Mutations in a minibinder modelled against GrpE

Target, the nucleotide exchange factor GrpE from Mycobacteriales: MSTDEAVDGPADGAETAAGAADDRLAERIEDLARVLARQAGTVERLADAEQARATRDRLGADLPLVVDLFALLGDVTACARTAESDREREAFEAVAGRVERLLVGRGGTVVQPRTGEAFDAATMEASDTVDTAEPDEDRTVAEVIAPGLGVPGRSVRPARVVVRVLRSR

Starting binder, 76 residues: DRRFFRDFSFDDFPDGDDDGFFFRALRKLMKRVIKKYRRGGDGDDDDRRLFSVFFILFYDVTGSPDDFFYLLRQIR

The predicted pose of the binder on its target:
């Protein structure tokens, strides 16, 4: 690193010397700006990757709780079905709503197929079949036996359904 | 943050129909789950998981852990 000569560079109106010093300073500023921009981009990519990894770790750590909340949701739903009055049933349905909100807040999803929906092996399991004569009902859900549970990126428990199958003649 | 909720007890509940029916539903649910648990196993991990789930649900509803322990004692 050469020491800067303290001789008065721009004082003589020699624009060549002042222009050369200004060009060197501008080049150094541009070099620093490029380095800072590259570092900022690298930091942003690392922060995004770390946040994605931390999110996956939290979802994995919560999985046992999500499974237990799903089991509780089933028990509450059974209580609502056997309720002795409409008021009691409504109270159990309110509890079920809170359980489901807790489950969703922890990253779970309740898989509830609809009758007539196309069967999807990624989220459903066929527990039984029934015959249909209608070709457009082939491989559709006839009945939902139990809801399923999913988390981002995977099905934890498939919904159990009865599937319509086209009867051969 | 949790200061919006007051401690619950049977004496502190208002006589409104909504509160009474909701509390009865929670009690009946706890009885059902405990009965199901007793038939299915006696592992220490099952006890902690059941306790944790009820605590989370009850705390979300009431904001009071003391009312949760009071409710547990009523189930005997």

The starting binder lay against two helical stretches of the target, Leu65 to Val76 and Arg87 to Leu102, where hydrophobic side chains are interspersed with charged ones. Its helices 2 and 3 made most of the contacts. All structures and binding outcomes here were predicted by a model, and none was measured. Each variant was built on the best design so far, called the reference, and compared with it.

Val33→Ala scored below the reference, which was the starting binder. In binder helix 2, Val33 had packed against the target's Asp75. Alanine has two fewer methyl groups and may have left that contact unfilled, but the model could not place the variant with confidence.

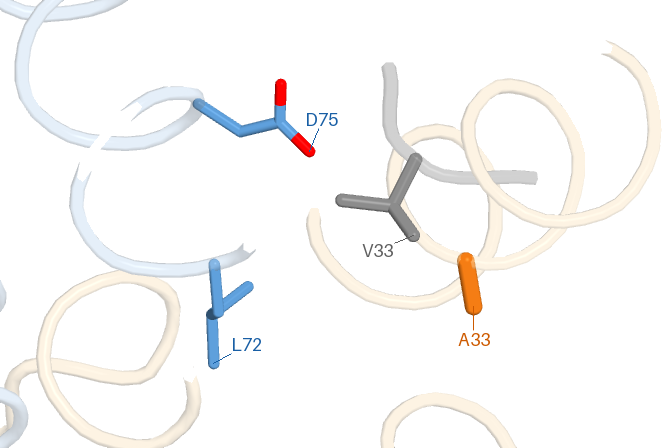
Val33→Ala laid onto the earlier pose near Leu72 and Asp75, with the old side chain gray, the new one orange and target residues blue. Each close-up shows one of several predicted models, with close polar atoms joined by dashes; only those that persist from model to model count as bonds in the text.

Lys28→Arg was predicted to be harmful. The lysine, also in helix 2, had formed a salt bridge with the target's Glu88 and rested on its Phe92. Arginine keeps the charge but ends in a broad, flat group, so shape may have mattered. No reliable pose emerged to check this.

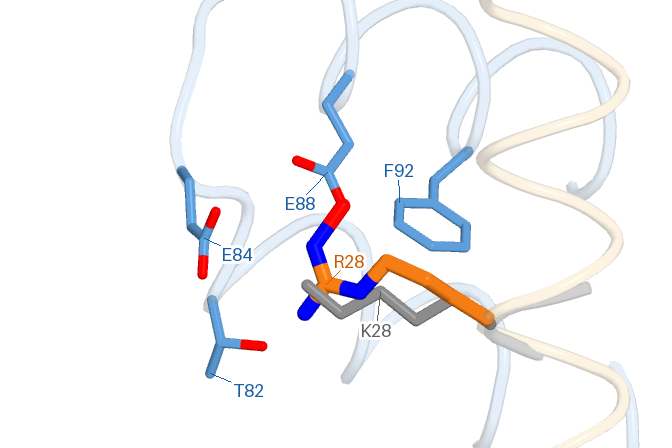
Lys28→Arg with the target's Thr82, Glu84, Glu88 and Phe92.

Val33→Thr together with Arg49→Glu ranked lower, and the complex was uncertain. Threonine put a hydroxyl where valine had touched the target's Asp75. In binder helix 3, glutamate reversed the charge that had paired with the target's Asp68. Repulsion there was a plausible cause, though the two mutations could not be judged separately.

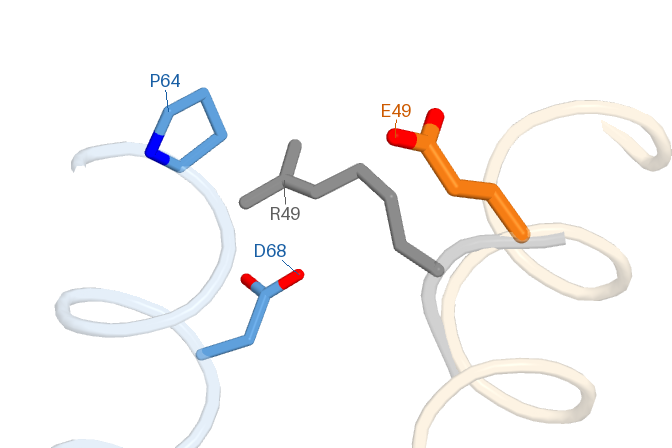
Arg49→Glu laid onto the earlier pose, beside the target's Pro64 and Asp68.

Arg49→Phe made the binder less likely to bind, by the model. An aromatic ring cannot replace the salt bridge to the target's Asp68. Although the variant had no dependable pose, the result suggested that this acidic spot preferred a positive partner to hydrophobic bulk.

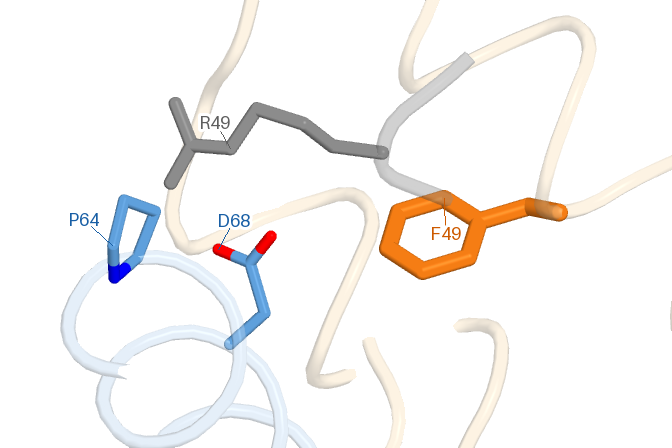
Arg49→Phe superposed on the earlier pose, with the target's Pro64 and Asp68.

With Lys28→Phe, the design scored below the reference. Phenylalanine might in principle stack on the target's Phe92, but it gave up the charge that had paired with Glu88, and the model settled on no clear arrangement. Since arginine had also fared worse, lysine's slim, flexible chain seemed to matter along with its charge.

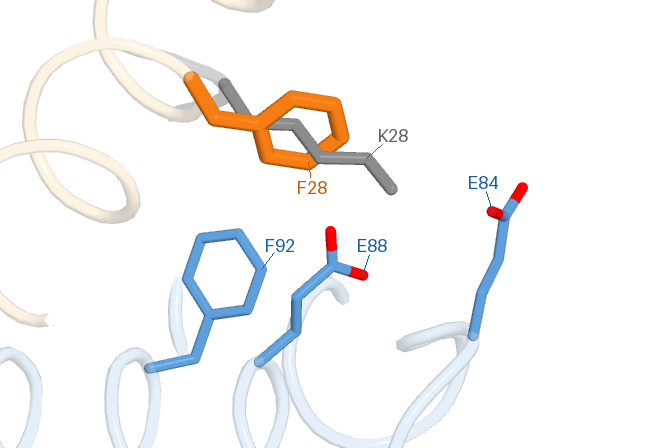
Lys28→Phe with the target's Glu84, Glu88 and Phe92.

Asp60→Asn ranked lower. In binder helix 3, the aspartate had made a salt bridge with the target's Arg98 and packed on its Leu102. Asparagine is nearly the same size but neutral, which pointed to the lost charge as the cause, although the new contacts could not be read reliably.

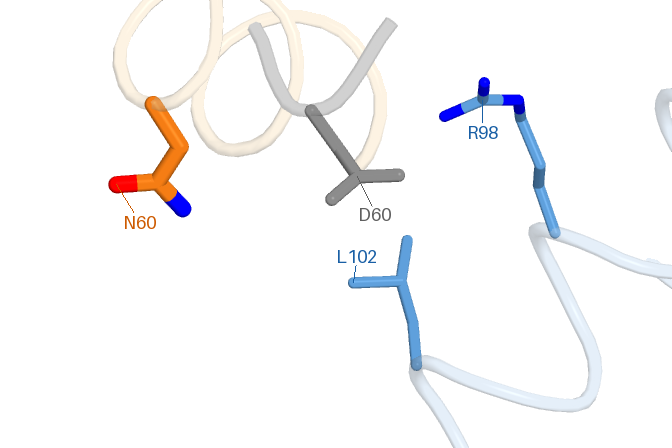
Asp60→Asn laid onto the earlier pose, next to the target's Arg98 and Leu102.

The model predicted Leu57→Met to be harmful. From helix 3, Leu57 had nestled against the target's Arg98, Val99 and Leu102. Methionine is also hydrophobic, but it is longer, unbranched and more flexible, and perhaps filled that patch less snugly. Its placement remained unresolved.

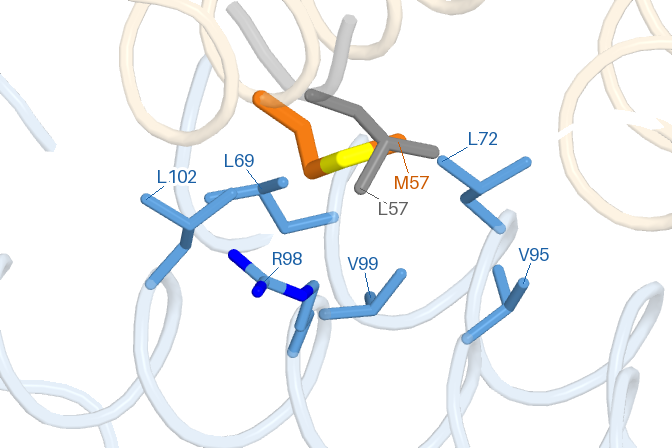
Leu57→Met on the earlier pose, among the target's Leu69, Leu72, Val95, Arg98, Val99 and Leu102.

Ala25→Phe scored below the reference. The alanine's single methyl, on helix 2, had sat against the target's Ala91 and Phe92. A ring probably needed more room than this close approach offered, and the model found no convincing way to dock the variant.

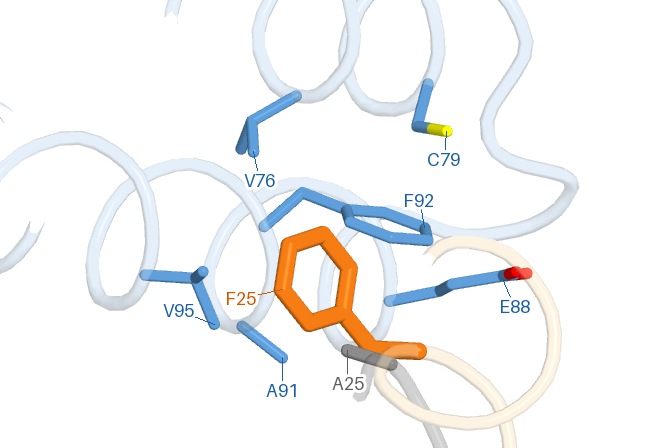
Ala25→Phe laid onto the earlier pose, with the target's Val76, Cys79, Glu88, Ala91, Phe92 and Val95.

Lys36→Arg left the binder less likely to bind, by the model. Lys36, in helix 2, had formed a salt bridge with the target's Asp75. Arginine could in principle do the same, and without a trustworthy pose the contacts did not explain the loss.

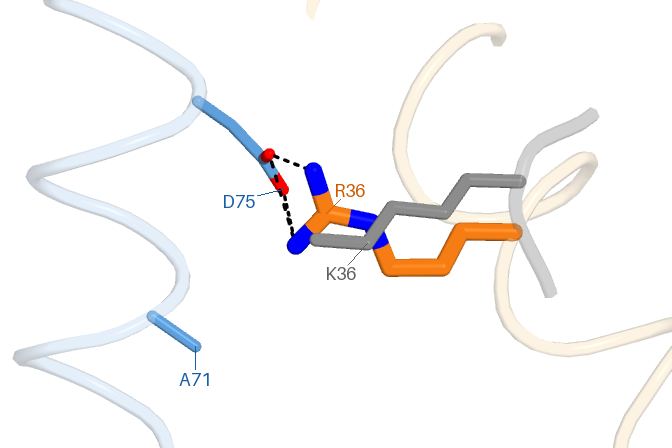
Lys36→Arg with the target's Ala71 and Asp75.

Val53→Ala scored far above the reference and replaced it. In helix 3, valine had packed on the target's Asp68 and Leu72. Alanine kept both contacts and added Leu69. Elsewhere on the same binder helix, Leu50 gained the target's Ala71 and Phe54 gained its Leu72. A smaller side chain thus touched more of the target, which suggested that valine's branches had held the helix away from the surface. Alanine also favors helical structure more than valine does, and that may have contributed.

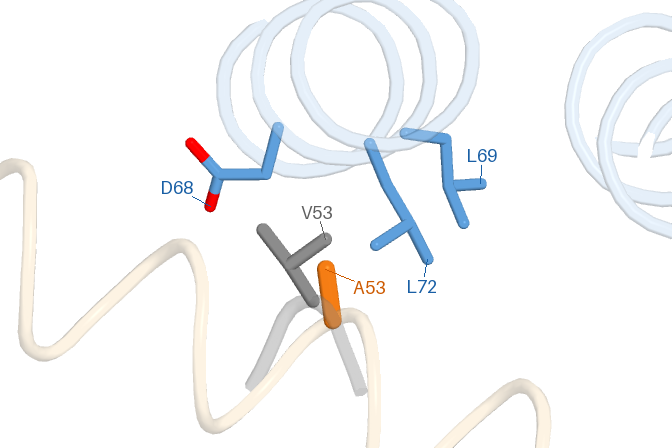
Val53→Ala with the old binder laid onto the new pose, beside the target's Asp68, Leu69 and Leu72.

Ile34→Val, added to the Ala53 design, was predicted to be helpful and was carried forward. Neither side chain at this helix 2 position made steady contact with the target. The binder's Asp60 gained a salt bridge to the target's Arg101, well away from the mutation. Removing a methyl may have adjusted the binder's own packing, but no direct contact accounted for the gain.

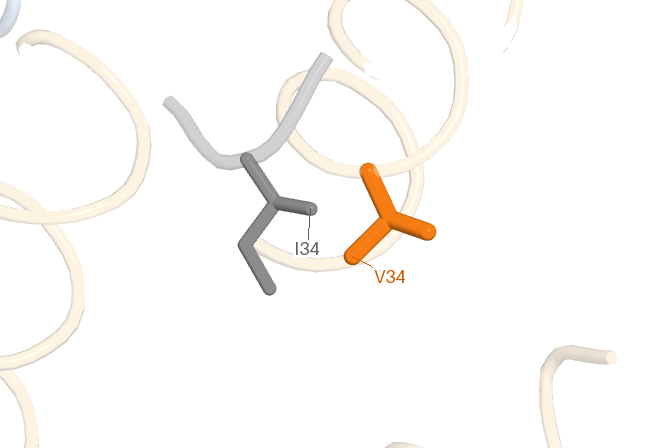
Ile34→Val, with no target residue close enough to be drawn.

Ala25→Val ranked lower than the reference, which now held Ala53 and Val34. Valine still packed on the target's Ala91 and Phe92, but the pose shifted. The binder's Phe21, Tyr37 and Phe55 picked up the target's Glu88, Arg28 and Val43, respectively. Meanwhile the binder's Phe22, Phe51 and Phe55 lost the target's Ala94, Ile29 and Leu36. Even two extra methyls at this tight spot appeared enough to push the binder into a poorer fit.

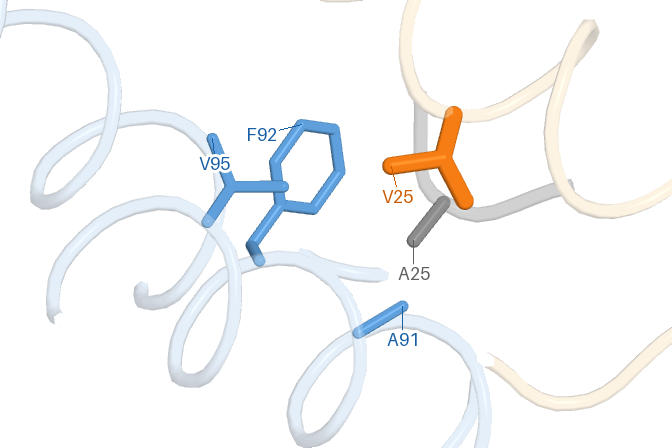
Ala25→Val against the target's Ala91, Phe92 and Val95.

Lys28→Arg combined with Val33→Ala scored far below the reference and could not be docked with confidence. Beforehand, the binder's Lys28 had still engaged the target's Glu88 and Phe92, while Val33 only grazed the target's Leu72. Each mutation had been unfavorable alone in the starting binder, and their shares of this larger drop were unknown.

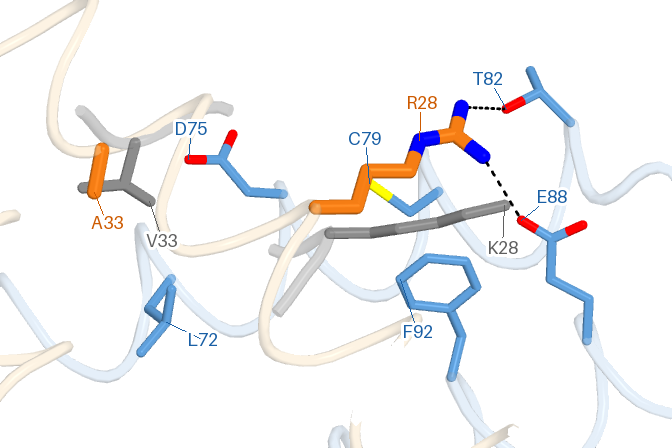
Lys28→Arg and Val33→Ala with the target's Leu72, Asp75, Cys79, Thr82, Glu88 and Phe92.

Asp42→Ala with Arg76→Leu was predicted to be roughly neutral, and the reference stayed. Both positions lay in binder loops. Asp42 had paired with the target's Arg28, whereas alanine made no lasting contact. Arg76 had merely brushed the target's Asp22, Asp23 and Ala26, and leucine packed on Ala26. The binder also lost the contact from Arg32 to the target's Cys79 and the bridge from Asp60 to the target's Arg101. The new packing may have offset these losses, or all of them may have mattered little.

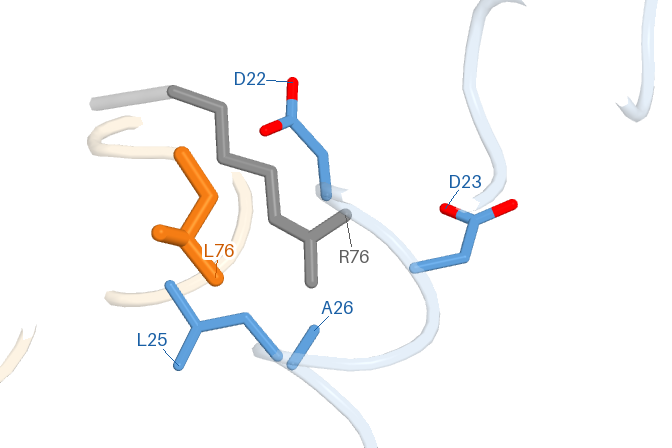
Arg76→Leu near the target's Asp22, Asp23, Leu25 and Ala26.

Ala25→Phe, this time made in the design with Ala53 and Val34, ranked far lower. The alanine's contacts with the target's Ala91 and Phe92 gave way to an uncertain complex. Taken with the valine result, this supported the inference that position 25 had little room to spare.

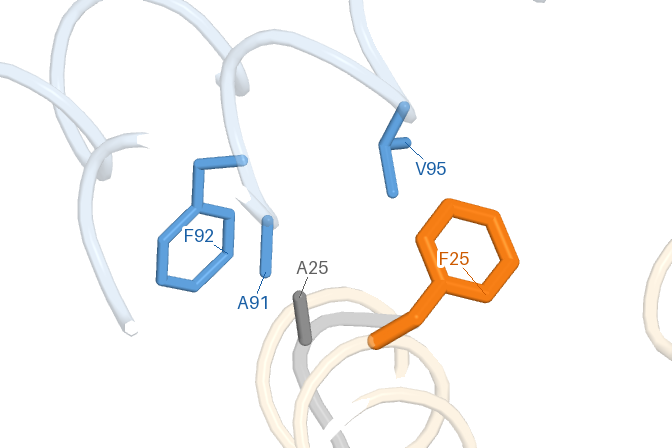
Ala25→Phe laid onto the earlier pose, against the target's Ala91, Phe92 and Val95.

Arg32→Tyr with Tyr59→Met was more likely to bind, by the model, and both mutations were kept. In helix 2, Arg32 had formed a salt bridge with the target's Asp75 and touched its Cys79. Tyrosine instead hydrogen-bonded to Asp75 and packed against it. In helix 3, Tyr59 had rested on the target's Ala40, while methionine had no steady partner. The binder's Lys36 and Asp60 lost their bridges to the target's Asp75 and Arg101, and its Phe69 lost contact with the target's Glu30. Tyrosine's ring and hydroxyl may have suited Asp75 well, but neither mutation was tested alone, and the contacts did not fully explain the improvement.

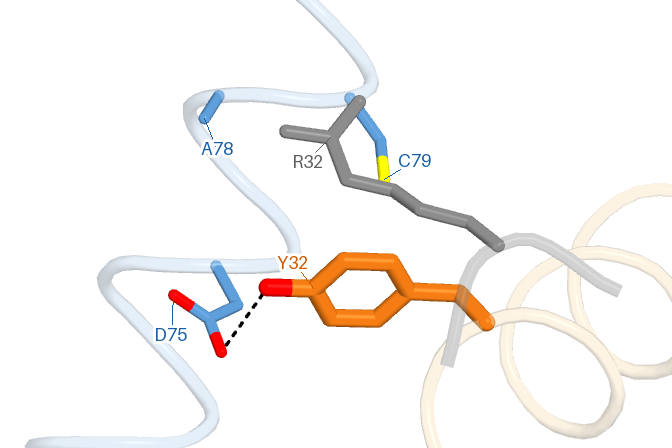
Arg32→Tyr with the target's Asp75, Ala78 and Cys79.

The best design carried Val53→Ala, Ile34→Val, Arg32→Tyr and Tyr59→Met. It ranked far higher than the starting binder, and its interface was predicted with confidence.

Final binder: DRRFFRDFSFDDFPDGDDDGFFFRALRKLMKYVVKKYRRGGDGDDDDRRLFSAFFILFMDVTGSPDDFFYLLRQIR

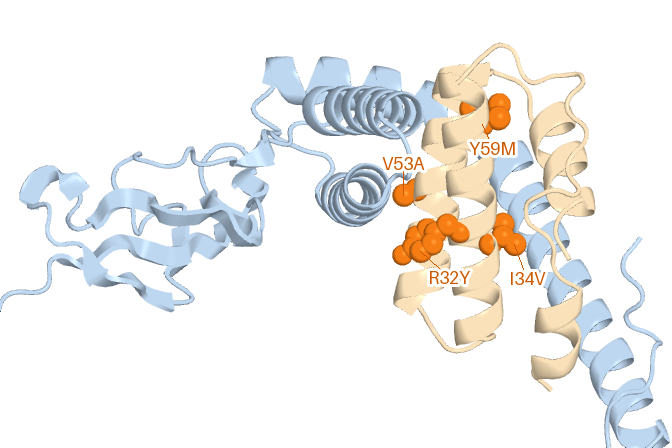
The whole final complex, with the target pale blue, the binder pale orange and the side chains that differ from the start shown as orange spheres.

For this target, the predictions favored small side chains where the binder's helices came closest. Alanine suited binder position 53, against the target's Asp68, Leu69 and Leu72, and position 25, against its Ala91 and Phe92. Larger hydrophobic residues packed around them: the binder's Leu29 on the target's Leu72 and Val76, Phe22 on Ala94 and Val95, and Leu57 on Leu72, Arg98, Val99 and Leu102. The final model also covered the target's Ile29 to Ala37 with the binder's Tyr37, Phe51, Phe55, Phe68, Phe69 and Leu72, although none of those was mutated to test its worth.

Among the polar contacts, the predictions favored binder Lys28 facing the target's Glu88, Arg49 facing Asp68 and Asp60 facing Arg98. The target's Asp75 accepted a hydrogen bond from binder Tyr32 in place of salt bridges, a change favored in company with Met59. Away from the interface, valine was preferred to isoleucine at binder position 34.

The predictions argued against adding bulk at binder position 25, keeping valine at 53, shrinking Val33, or removing the charge at 28, 49 or 60. They also disfavored arginine for Lys28 or Lys36 and methionine for Leu57, so matching charge or hydrophobicity alone was not enough to preserve predicted binding.